# Swapping side chains on a minibinder for 3-phosphoshikimate 1-carboxyvinyltransferase

The target is 3-phosphoshikimate 1-carboxyvinyltransferase from Sordariales, possibly just one domain of it.

Target sequence: MPIFSKPDAASSFPVDSTTPFRLIKAFYVNEGTEFSLTFTMTDVTTALEPLLSPFILVETPPSLLEAAKSAAASAATPTLQFKRPNRLSRTWTALDPVSGHVVAESSNPLWSLGKWTIKFPPLNPASISPHSEHDIILHPAGVAARADEFVKDSVPCFWDMLDGRRLCKLYRASDGKKVETARFVGASVRGREGVLLIGEDDQGERRADEVVVMVTLVAVLNRSDSFRA

Starting binder, 77 residues: MEELVEILMKFKREGDTEGLKELMRRIFEKLGLSERKLEGIMEILKETEDEKIIEQFFRQLAFDAEAMGYTFEDVMS

The predicted pose of the binder on its target:
Amino acid sequence: MPIFSKPDAASSFPVDSTTPFRLIKAFYVNEGTEFSLTFTMTDVTTALEPLLSPFILVETPPSLLEAAKSAAASAATPTLQFKRPNRLSRTWTALDPVSGHVVAESSNPLWSLGKWTIKFPPLNPASISPHSEHDIILHPAGVAARADEFVKDSVPCFWDMLDGRRLCKLYRASDGKKVETARFVGASVRGREGVLLIGEDDQGERRADEVVVMVTLVAVLNRSDSFRA
Amino acid sequence: MEELVEILMKFKREGDTEGLKELMRRIFEKLGLSERKLEGIMEILKETEDEKIIEQFFRQLAFDAEAMGYTFEDVMS
């Protein structure tokens, strides 16, 4: 049984540094450690939009985290809450705190060796489509397993961890290249606190589902906490 | 690797925190997990009363070590 997946053709695509990363959503991920039972993601887009527009294609400002944290403290309700039943569990539930609906469940089963399975249960009412019709399987990729890959709607996607996970970038395969569609700016090399920025390419055609981005980021951060010092 | 789980459970049940921590350190070193993670897990284990949760965690550790190719003897040496 292989410990790491083989590189495939899409994982070897070059990064397209010329496609604009245009911000559409920003979330503050509140302070949580690998031992926390719960943490939240709060929409701070309105508060951060004027600050971030000039910086989408460049490095983020040092004040980004403080502004996001302040905005989140003023928000009435988080967009998602993440919970697990105990601090030793590898299973996380993502729920909408207003409705109480479980929108995703992320687990790292015993046979996985760093592989995470994200399930999207039926919503209530059933006429509301889940954020993914199929389970998302996130597994290590790239050199020294510094990237994580999954497929959404037949599109390969890749999370790269940079600067000790203080910068994580989500790429989507597009026309033989990898195009950045989300960016996480972490407060530290550990824990989950940070700012998640979700954008789209310059064509506007392949916007990532924000819940899929959020839950895959959590899986990436949880895997990093378990297997990376 | 069932033997490893049994020894971990024995240390936990007997309150032998030093023995438990040392054995877990050996497993964590094989898995590439940090001393900080070990310290945090030890604190959580101290606060956890449900033995089913504790045993499942030890089984996950033992399985991870076995999946990386380590034997019971590798861990105990």

Every structure and outcome here is a computer prediction, and none comes from an experiment.

## Step 1: L45W, F63Y and D64S

The starting design serves as the current lead. Its L45 grazes target L88, F63 rests against target L110 and W111, and D64 forms a salt bridge with target R90. How do L45W, F63Y and D64S change predicted binding?

They erode it. The variant cannot be placed reliably, so its contacts are unknown and no single swap can be blamed.

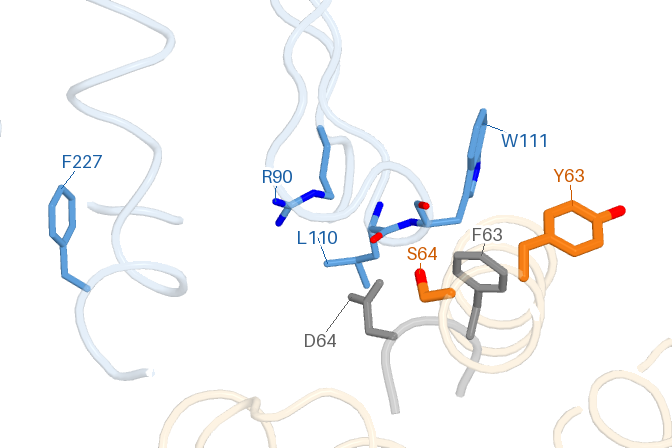
D64S and F63Y near target R90, L110, W111 and F227, with old side chains gray, new ones orange and target residues blue. Dashes in these pictures mark polar contacts in a single prediction; some don't hold up in repeat predictions, and the text doesn't count them.

## Step 2: E47P

Binder E47, in helix 3, forms a salt bridge with target R87. Should E47P bind worse than the current lead?

Yes, it is predicted to bind worse, and no dependable pose emerges. Proline carries no charge and tends to disrupt helices, and either could account for the loss.

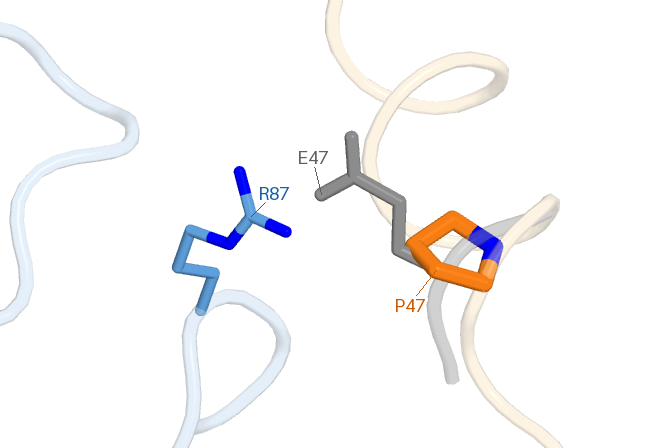
E47P near target R87, with the variant laid onto the earlier pose.

## Step 3: I44T, F57V and F63L

Binder I44 touches target F35, R87 and L88, while F57 meets target L88 and F63 meets target L110 and W111. Does predicted binding survive I44T, F57V and F63L intact?

No, it weakens greatly, and the pose is uncertain. Each swap shrinks a nonpolar side chain or makes it more polar, so together they probably remove too much hydrophobic contact.

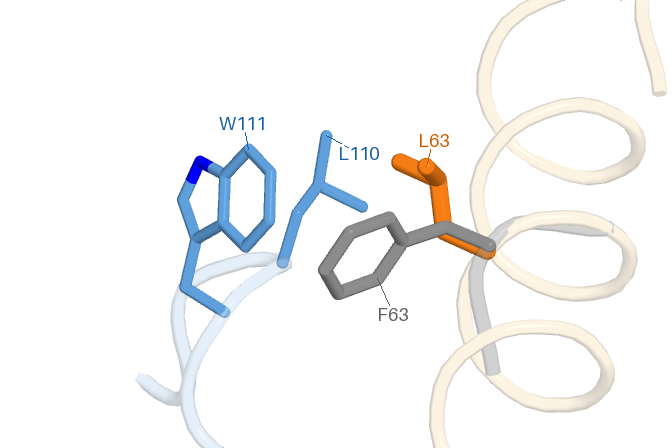
F63L near target L110 and W111, with the variant laid onto the earlier pose.

## Step 4: L33E, K37R and F57Q

Binder L33, in a loop, lies against target S226 and F227. Binder K37 touches target F35, and F57 touches target L88. Do L33E, K37R and F57Q improve or worsen predicted binding?

They worsen it sharply, leaving no trustworthy pose. Putting polar groups opposite target F227 and L88 is a plausible cost, though the swaps cannot be separated.

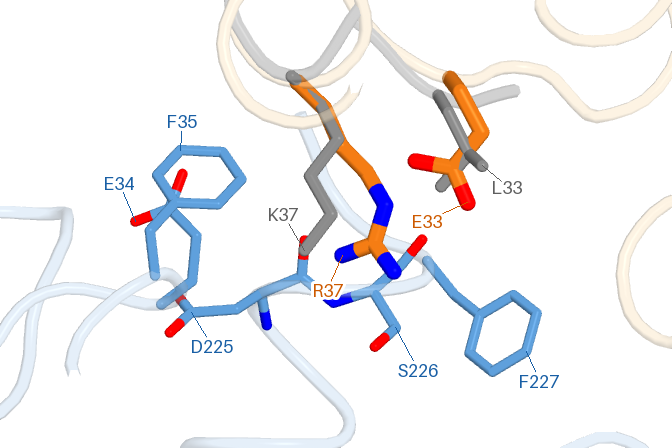
L33E and K37R near target E34, F35 and D225 to F227, with the variant laid onto the earlier pose.

## Step 5: I44V

Binder I44, in helix 3, sits against target F35, R87 and L88. Should we keep or toss I44V?

Keep it: predicted binding improves greatly, and this variant becomes the current lead. V44 touches the same residues, so its own contacts do not explain the gain. Elsewhere, binder F28 and L33 reach target W111 and binder L31 reaches target S112, while binder F63 lets go of W111. Valine stays nonpolar but is one carbon smaller, which may let the binder settle more comfortably.

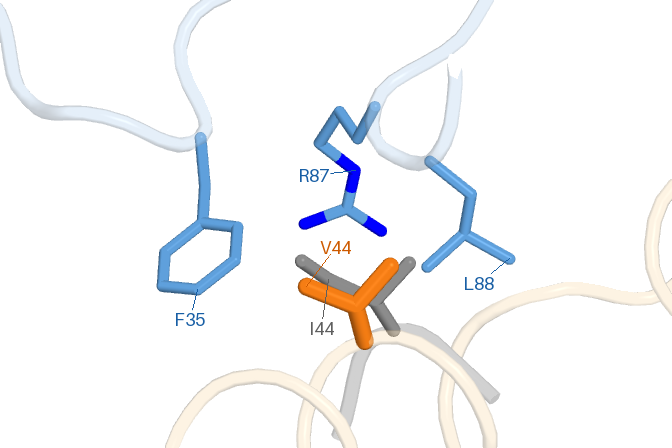
I44V beside target F35, R87 and L88.

## Step 6: G40M

Binder G40, one helical turn from V44, only brushes target F35. Does predicted binding drop with G40M?

Yes, it drops steeply. M40 reaches target E34 and F35, but binder K37 loses the salt bridge it makes with target E34 in the current lead. Binder L31 and L33 also leave target S112 and F227, respectively. The extra bulk seems to cost more contact than it adds.

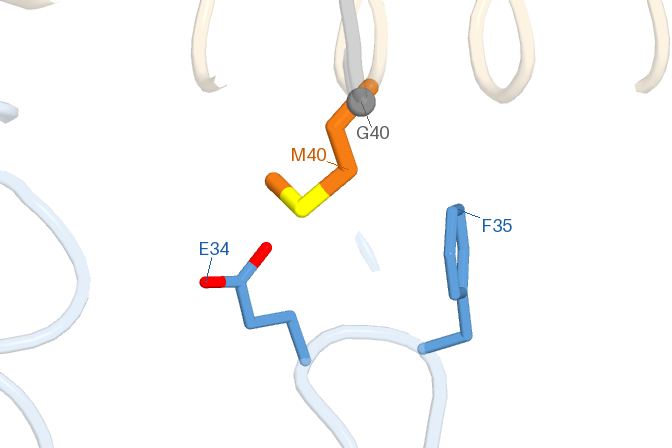
G40M beside target E34 and F35.

## Step 7: K37L

Binder K37, in helix 3, pairs with target E34 and touches target W111. What does K37L do to predicted binding?

It erodes it. L37 lies against target F35 and S226 instead, while binder F28 and L61 lose target W111 and binder Q60 loses target R90. Leucine offers no polar group in place of the lysine's, and its new contacts apparently fail to repay these losses.

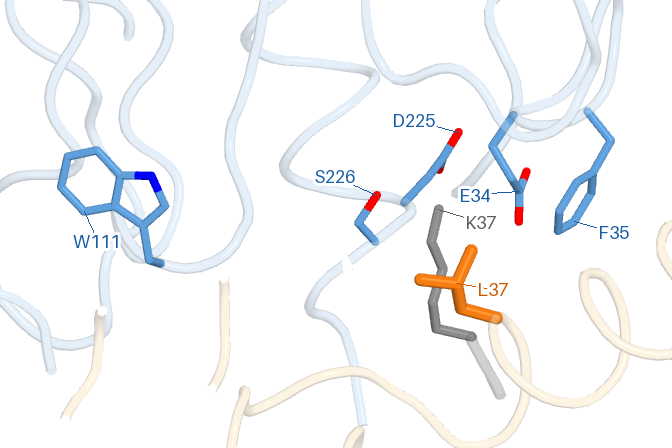
K37L among target E34, F35, W111, D225 and S226.

## Step 8: L33A, S34F and F63I

Binder L33 touches target W111 and F227, S34 hydrogen-bonds to the backbone of target S226 and R228, and F63 meets target L110. Should L33A, S34F and F63I leave the binder worse off than the current lead?

Yes, predicted binding is far worse. A33 keeps its partners and F34 spreads along target S226 to A229, but the hydrogen bonds from position 34 vanish and I63 finds no stable partner. Binder L31, R36 and K37 lose contacts too. Nonpolar bulk may be a poor substitute for backbone pairing, though all the swaps could contribute.

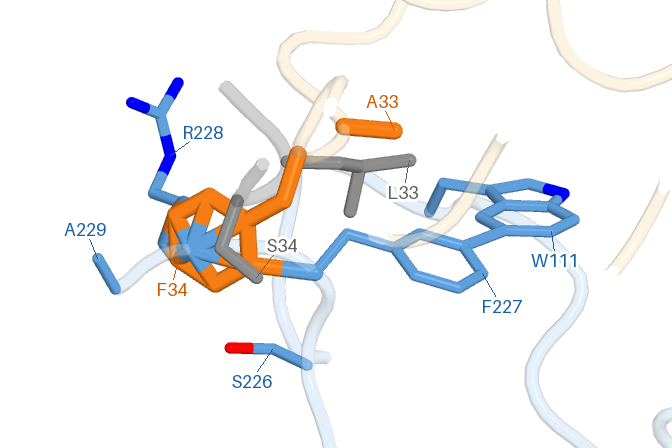
S34F and L33A near target W111 and S226 to A229.

## Step 9: E47R

Binder E47 still pairs with target R87. Does predicted binding come through E47R intact?

No, it weakens severely, with no reliable pose. The swap sets one positive charge opposite another, probably turning attraction into repulsion.

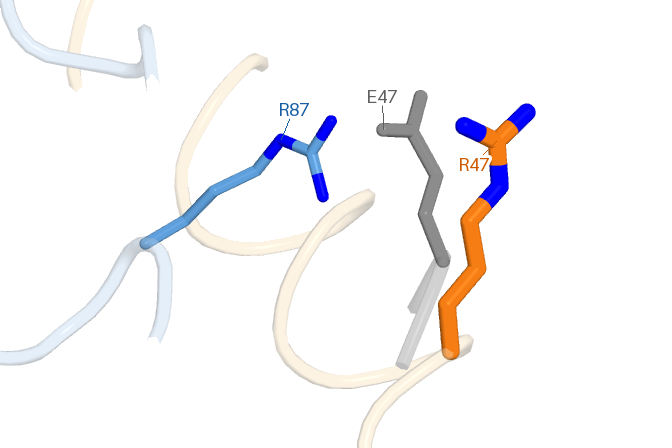
E47R beside target R87.

## Step 10: L31N, L33T and I53L

Binder L31, in helix 2, touches target S112. Binder L33 meets target W111 and F227, and I53, in helix 4, meets target N86. Do L31N, L33T and I53L help or harm predicted binding?

They harm it badly, and the binder's placement is unclear. Replacing both leucines with polar residues may weaken the contact around the target's aromatic rings, but a role for I53L cannot be excluded.

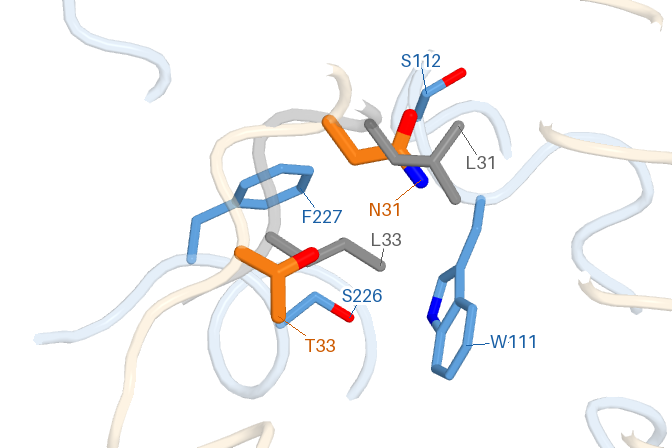
L33T and L31N near target W111, S112, S226 and F227, with the variant laid onto the earlier pose.

## Step 11: E47I

The carboxylate of binder E47 faces target R87. Is E47I one to keep or toss?

Toss it: predicted binding is much worse. I47 makes no lasting contact with the target, and binder F28 and I41 lose target W111. Proline, arginine and isoleucine have each fallen short here as lone swaps, which suggests that the negative charge matters.

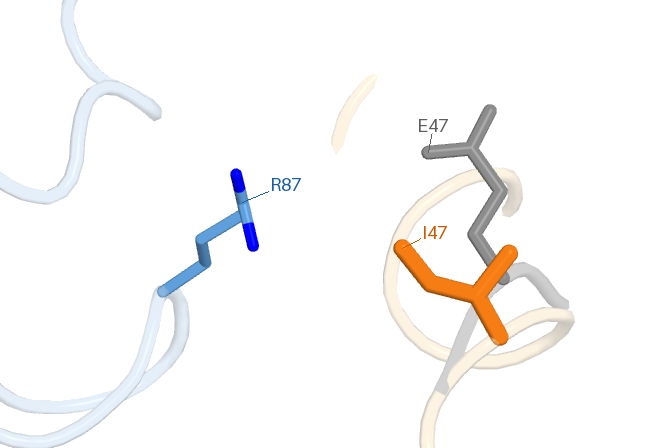
E47I beside target R87.

## Step 12: K37R, E47I and Q60I

Binder K37 pairs with target E34 and touches target W111, E47 pairs with target R87, and Q60 leans on target R90. Does predicted binding fall with K37R, E47I and Q60I?

Yes, it falls a long way, and no clear pose remains. E47I is very costly alone, so this says little about its companions beyond their failure to rescue it.

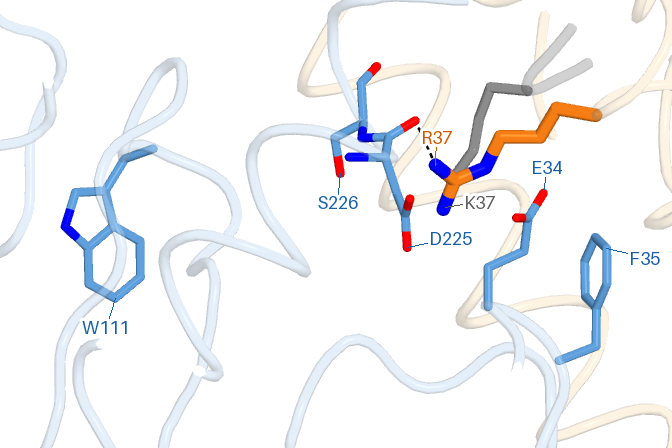
K37R among target E34, F35, W111, D225 and S226.

## Step 13: L31M, R36E and F63Y

Binder L31 touches target S112, and F63 touches target L110. Binder R36 forms a salt bridge with target E34 and contacts target A229 and the like-charged R190. How do L31M, R36E and F63Y affect predicted binding?

They erode it heavily. E36 does pair with target R190, Y63 keeps target L110, and M31 skims target F227. However, the binder shifts, and its F28, L33 and K37 all lose target W111. The new salt bridge apparently cannot offset what is given up.

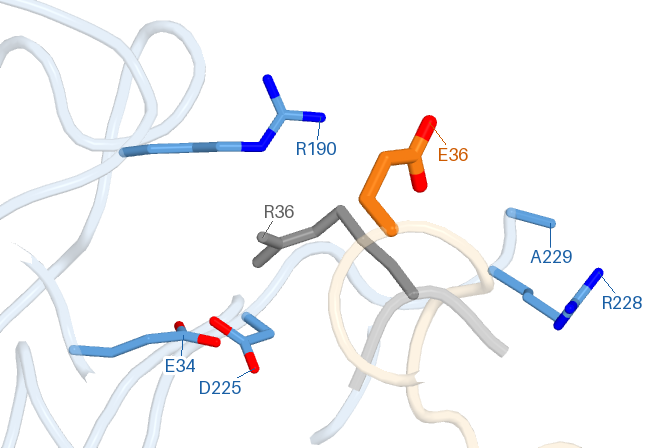
R36E among target E34, R190, D225, R228 and A229.

## Step 14: L31I, R36A and A67L

Binder L31 meets target S112, R36 contacts target E34, R190 and A229, and A67 just reaches target L110. Should a variant with L31I, R36A and A67L bind worse than the current lead?

Yes, far worse by prediction. In a shifted pose, L67 finds target L113 and binder Q60 finds target L110, but I31 and A36 hold no steady contacts. Binder F28 loses target W111, and L33 loses both W111 and F227. The gains along helix 4 seem too small to compensate.

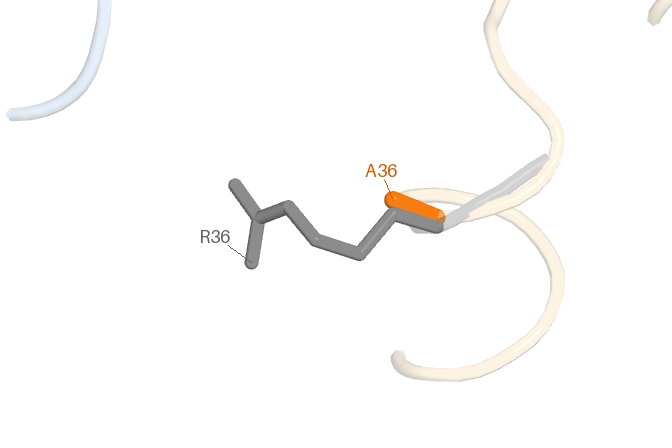
R36A, with the old binder laid onto the new pose and no target residue close enough to draw.

## Step 15: L31F, L33N and E47K

Binder L31 rests on target S112, L33 rests on target W111 and F227, and E47 pairs with target R87. Does predicted binding withstand L31F, L33N and E47K?

No, it weakens drastically, and the pose cannot be trusted. Lysine repeats the charge reversal of E47R, which could be enough, and the polar N33 may add to the cost.

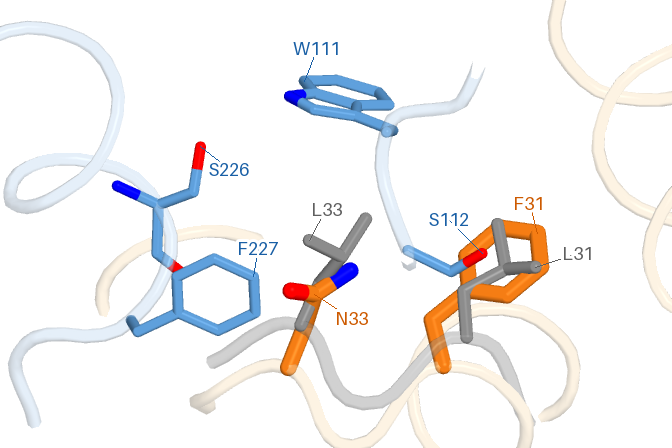
L33N and L31F near target W111, S112, S226 and F227, with the variant laid onto the earlier pose.

## Step 16: V44G, E47H and F63H

Binder V44 nestles against target F35, R87 and L88, E47 pairs with target R87, and F63 meets target L110. Do V44G, E47H and F63H improve or worsen predicted binding?

They worsen it greatly, with no settled pose. Glycine removes the side chain at 44, while the histidines replace a negative charge and a nonpolar ring. Any of these could be responsible.

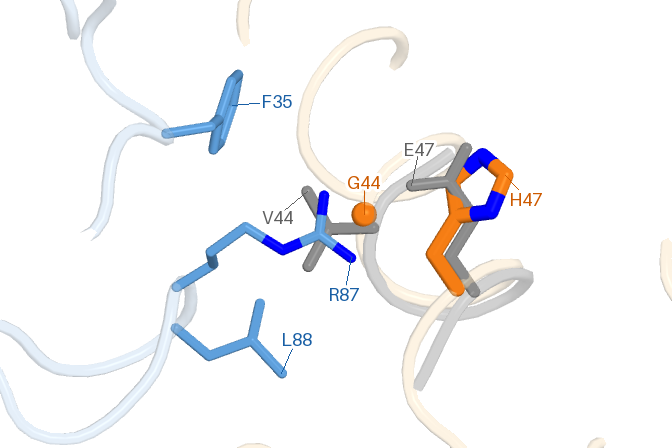
V44G and E47H near target F35, R87 and L88, with the variant laid onto the earlier pose.

## Step 17: G40F, A67L and M68N

Binder G40 and A67 lightly touch target F35 and L110, respectively, and M68 lies against target S112. Should we keep or toss G40F, A67L and M68N?

Toss them: predicted binding is far weaker, and the binder has no convincing placement. The result echoes G40M and fits a lack of room at 40, although the other swaps may share the blame.

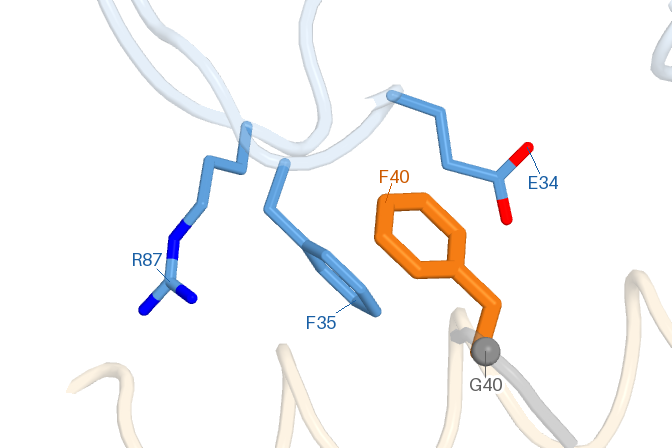
G40F near target E34, F35 and R87.

## Step 18: S34T, K37Y and D64A

Binder S34 hydrogen-bonds to the backbone of target S226 and R228. Binder K37 pairs with target E34 and touches target W111, and D64 pairs with target R90. Does predicted binding drop with S34T, K37Y and D64A?

No, it climbs, and this variant becomes the current lead. T34 keeps the backbone bond to target S226 and touches target F227 and R228. Y37 lies against target E34, F35 and S226 and hydrogen-bonds to target R90, while A64 meets target L110 and W111.

The pose shifts. Binder G32 gains a backbone bond to target R228, and binder L33 and Q60 reach target L110 and W111, respectively. Binder F28 and L33 leave W111, and L31 leaves target S112.

The lost salt bridges are evidently replaceable. Unlike leucine at 37, tyrosine combines a broad ring with a hydroxyl, and it may take over from binder D64 as a partner for target R90. Still, no swap earns the credit alone.

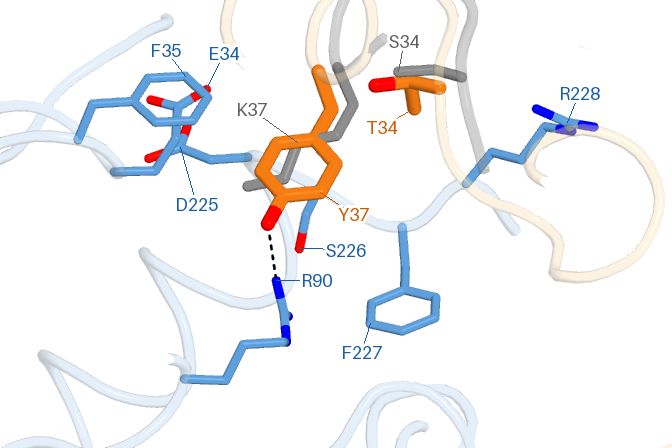
K37Y and S34T among target E34, F35, R90 and D225 to R228.

## What this target wants from a binder

The best design carries I44V, S34T, K37Y and D64A. It is predicted to bind far better than the start, with a confidently modelled interface.

Final binder: MEELVEILMKFKREGDTEGLKELMRRIFEKLGLTERYLEGIMEVLKETEDEKIIEQFFRQLAFAAEAMGYTFEDVMS

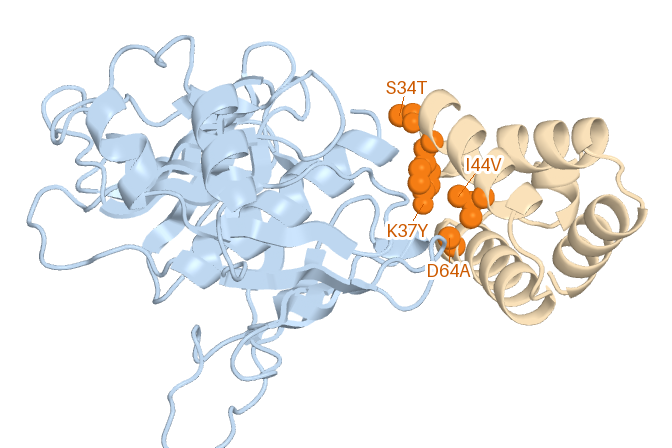
The final complex, with the target pale blue, the binder pale orange and side chains that differ from the start as orange spheres.

The predictions favor a nonpolar surface against target F35 and L88, supplied by binder I41, V44 and F57, with I53 meeting target N86. The best-isolated lessons lie along helix 3: valine over isoleucine at 44, glycine over bulk at 40, and glutamate at 47 facing target R87.

They also favor a binder loop that hydrogen-bonds to target S226 and R228, with leucine at 33 and a small hydroxyl-bearing residue at 34. Along helix 4, binder Q60, L61, F63, A64 and M68 cover target L110, W111 and L113 with uncharged, mostly nonpolar side chains. Y37 and A64 are supported only as a package with T34.

Above all, the predictions argue against removing or reversing the charge at binder 47 and against crowding position 40. Less certainly, since these swaps come only in groups, they discourage polar residues at 33 or 57, an aromatic ring at 34, and replacing L31, R36 or F63.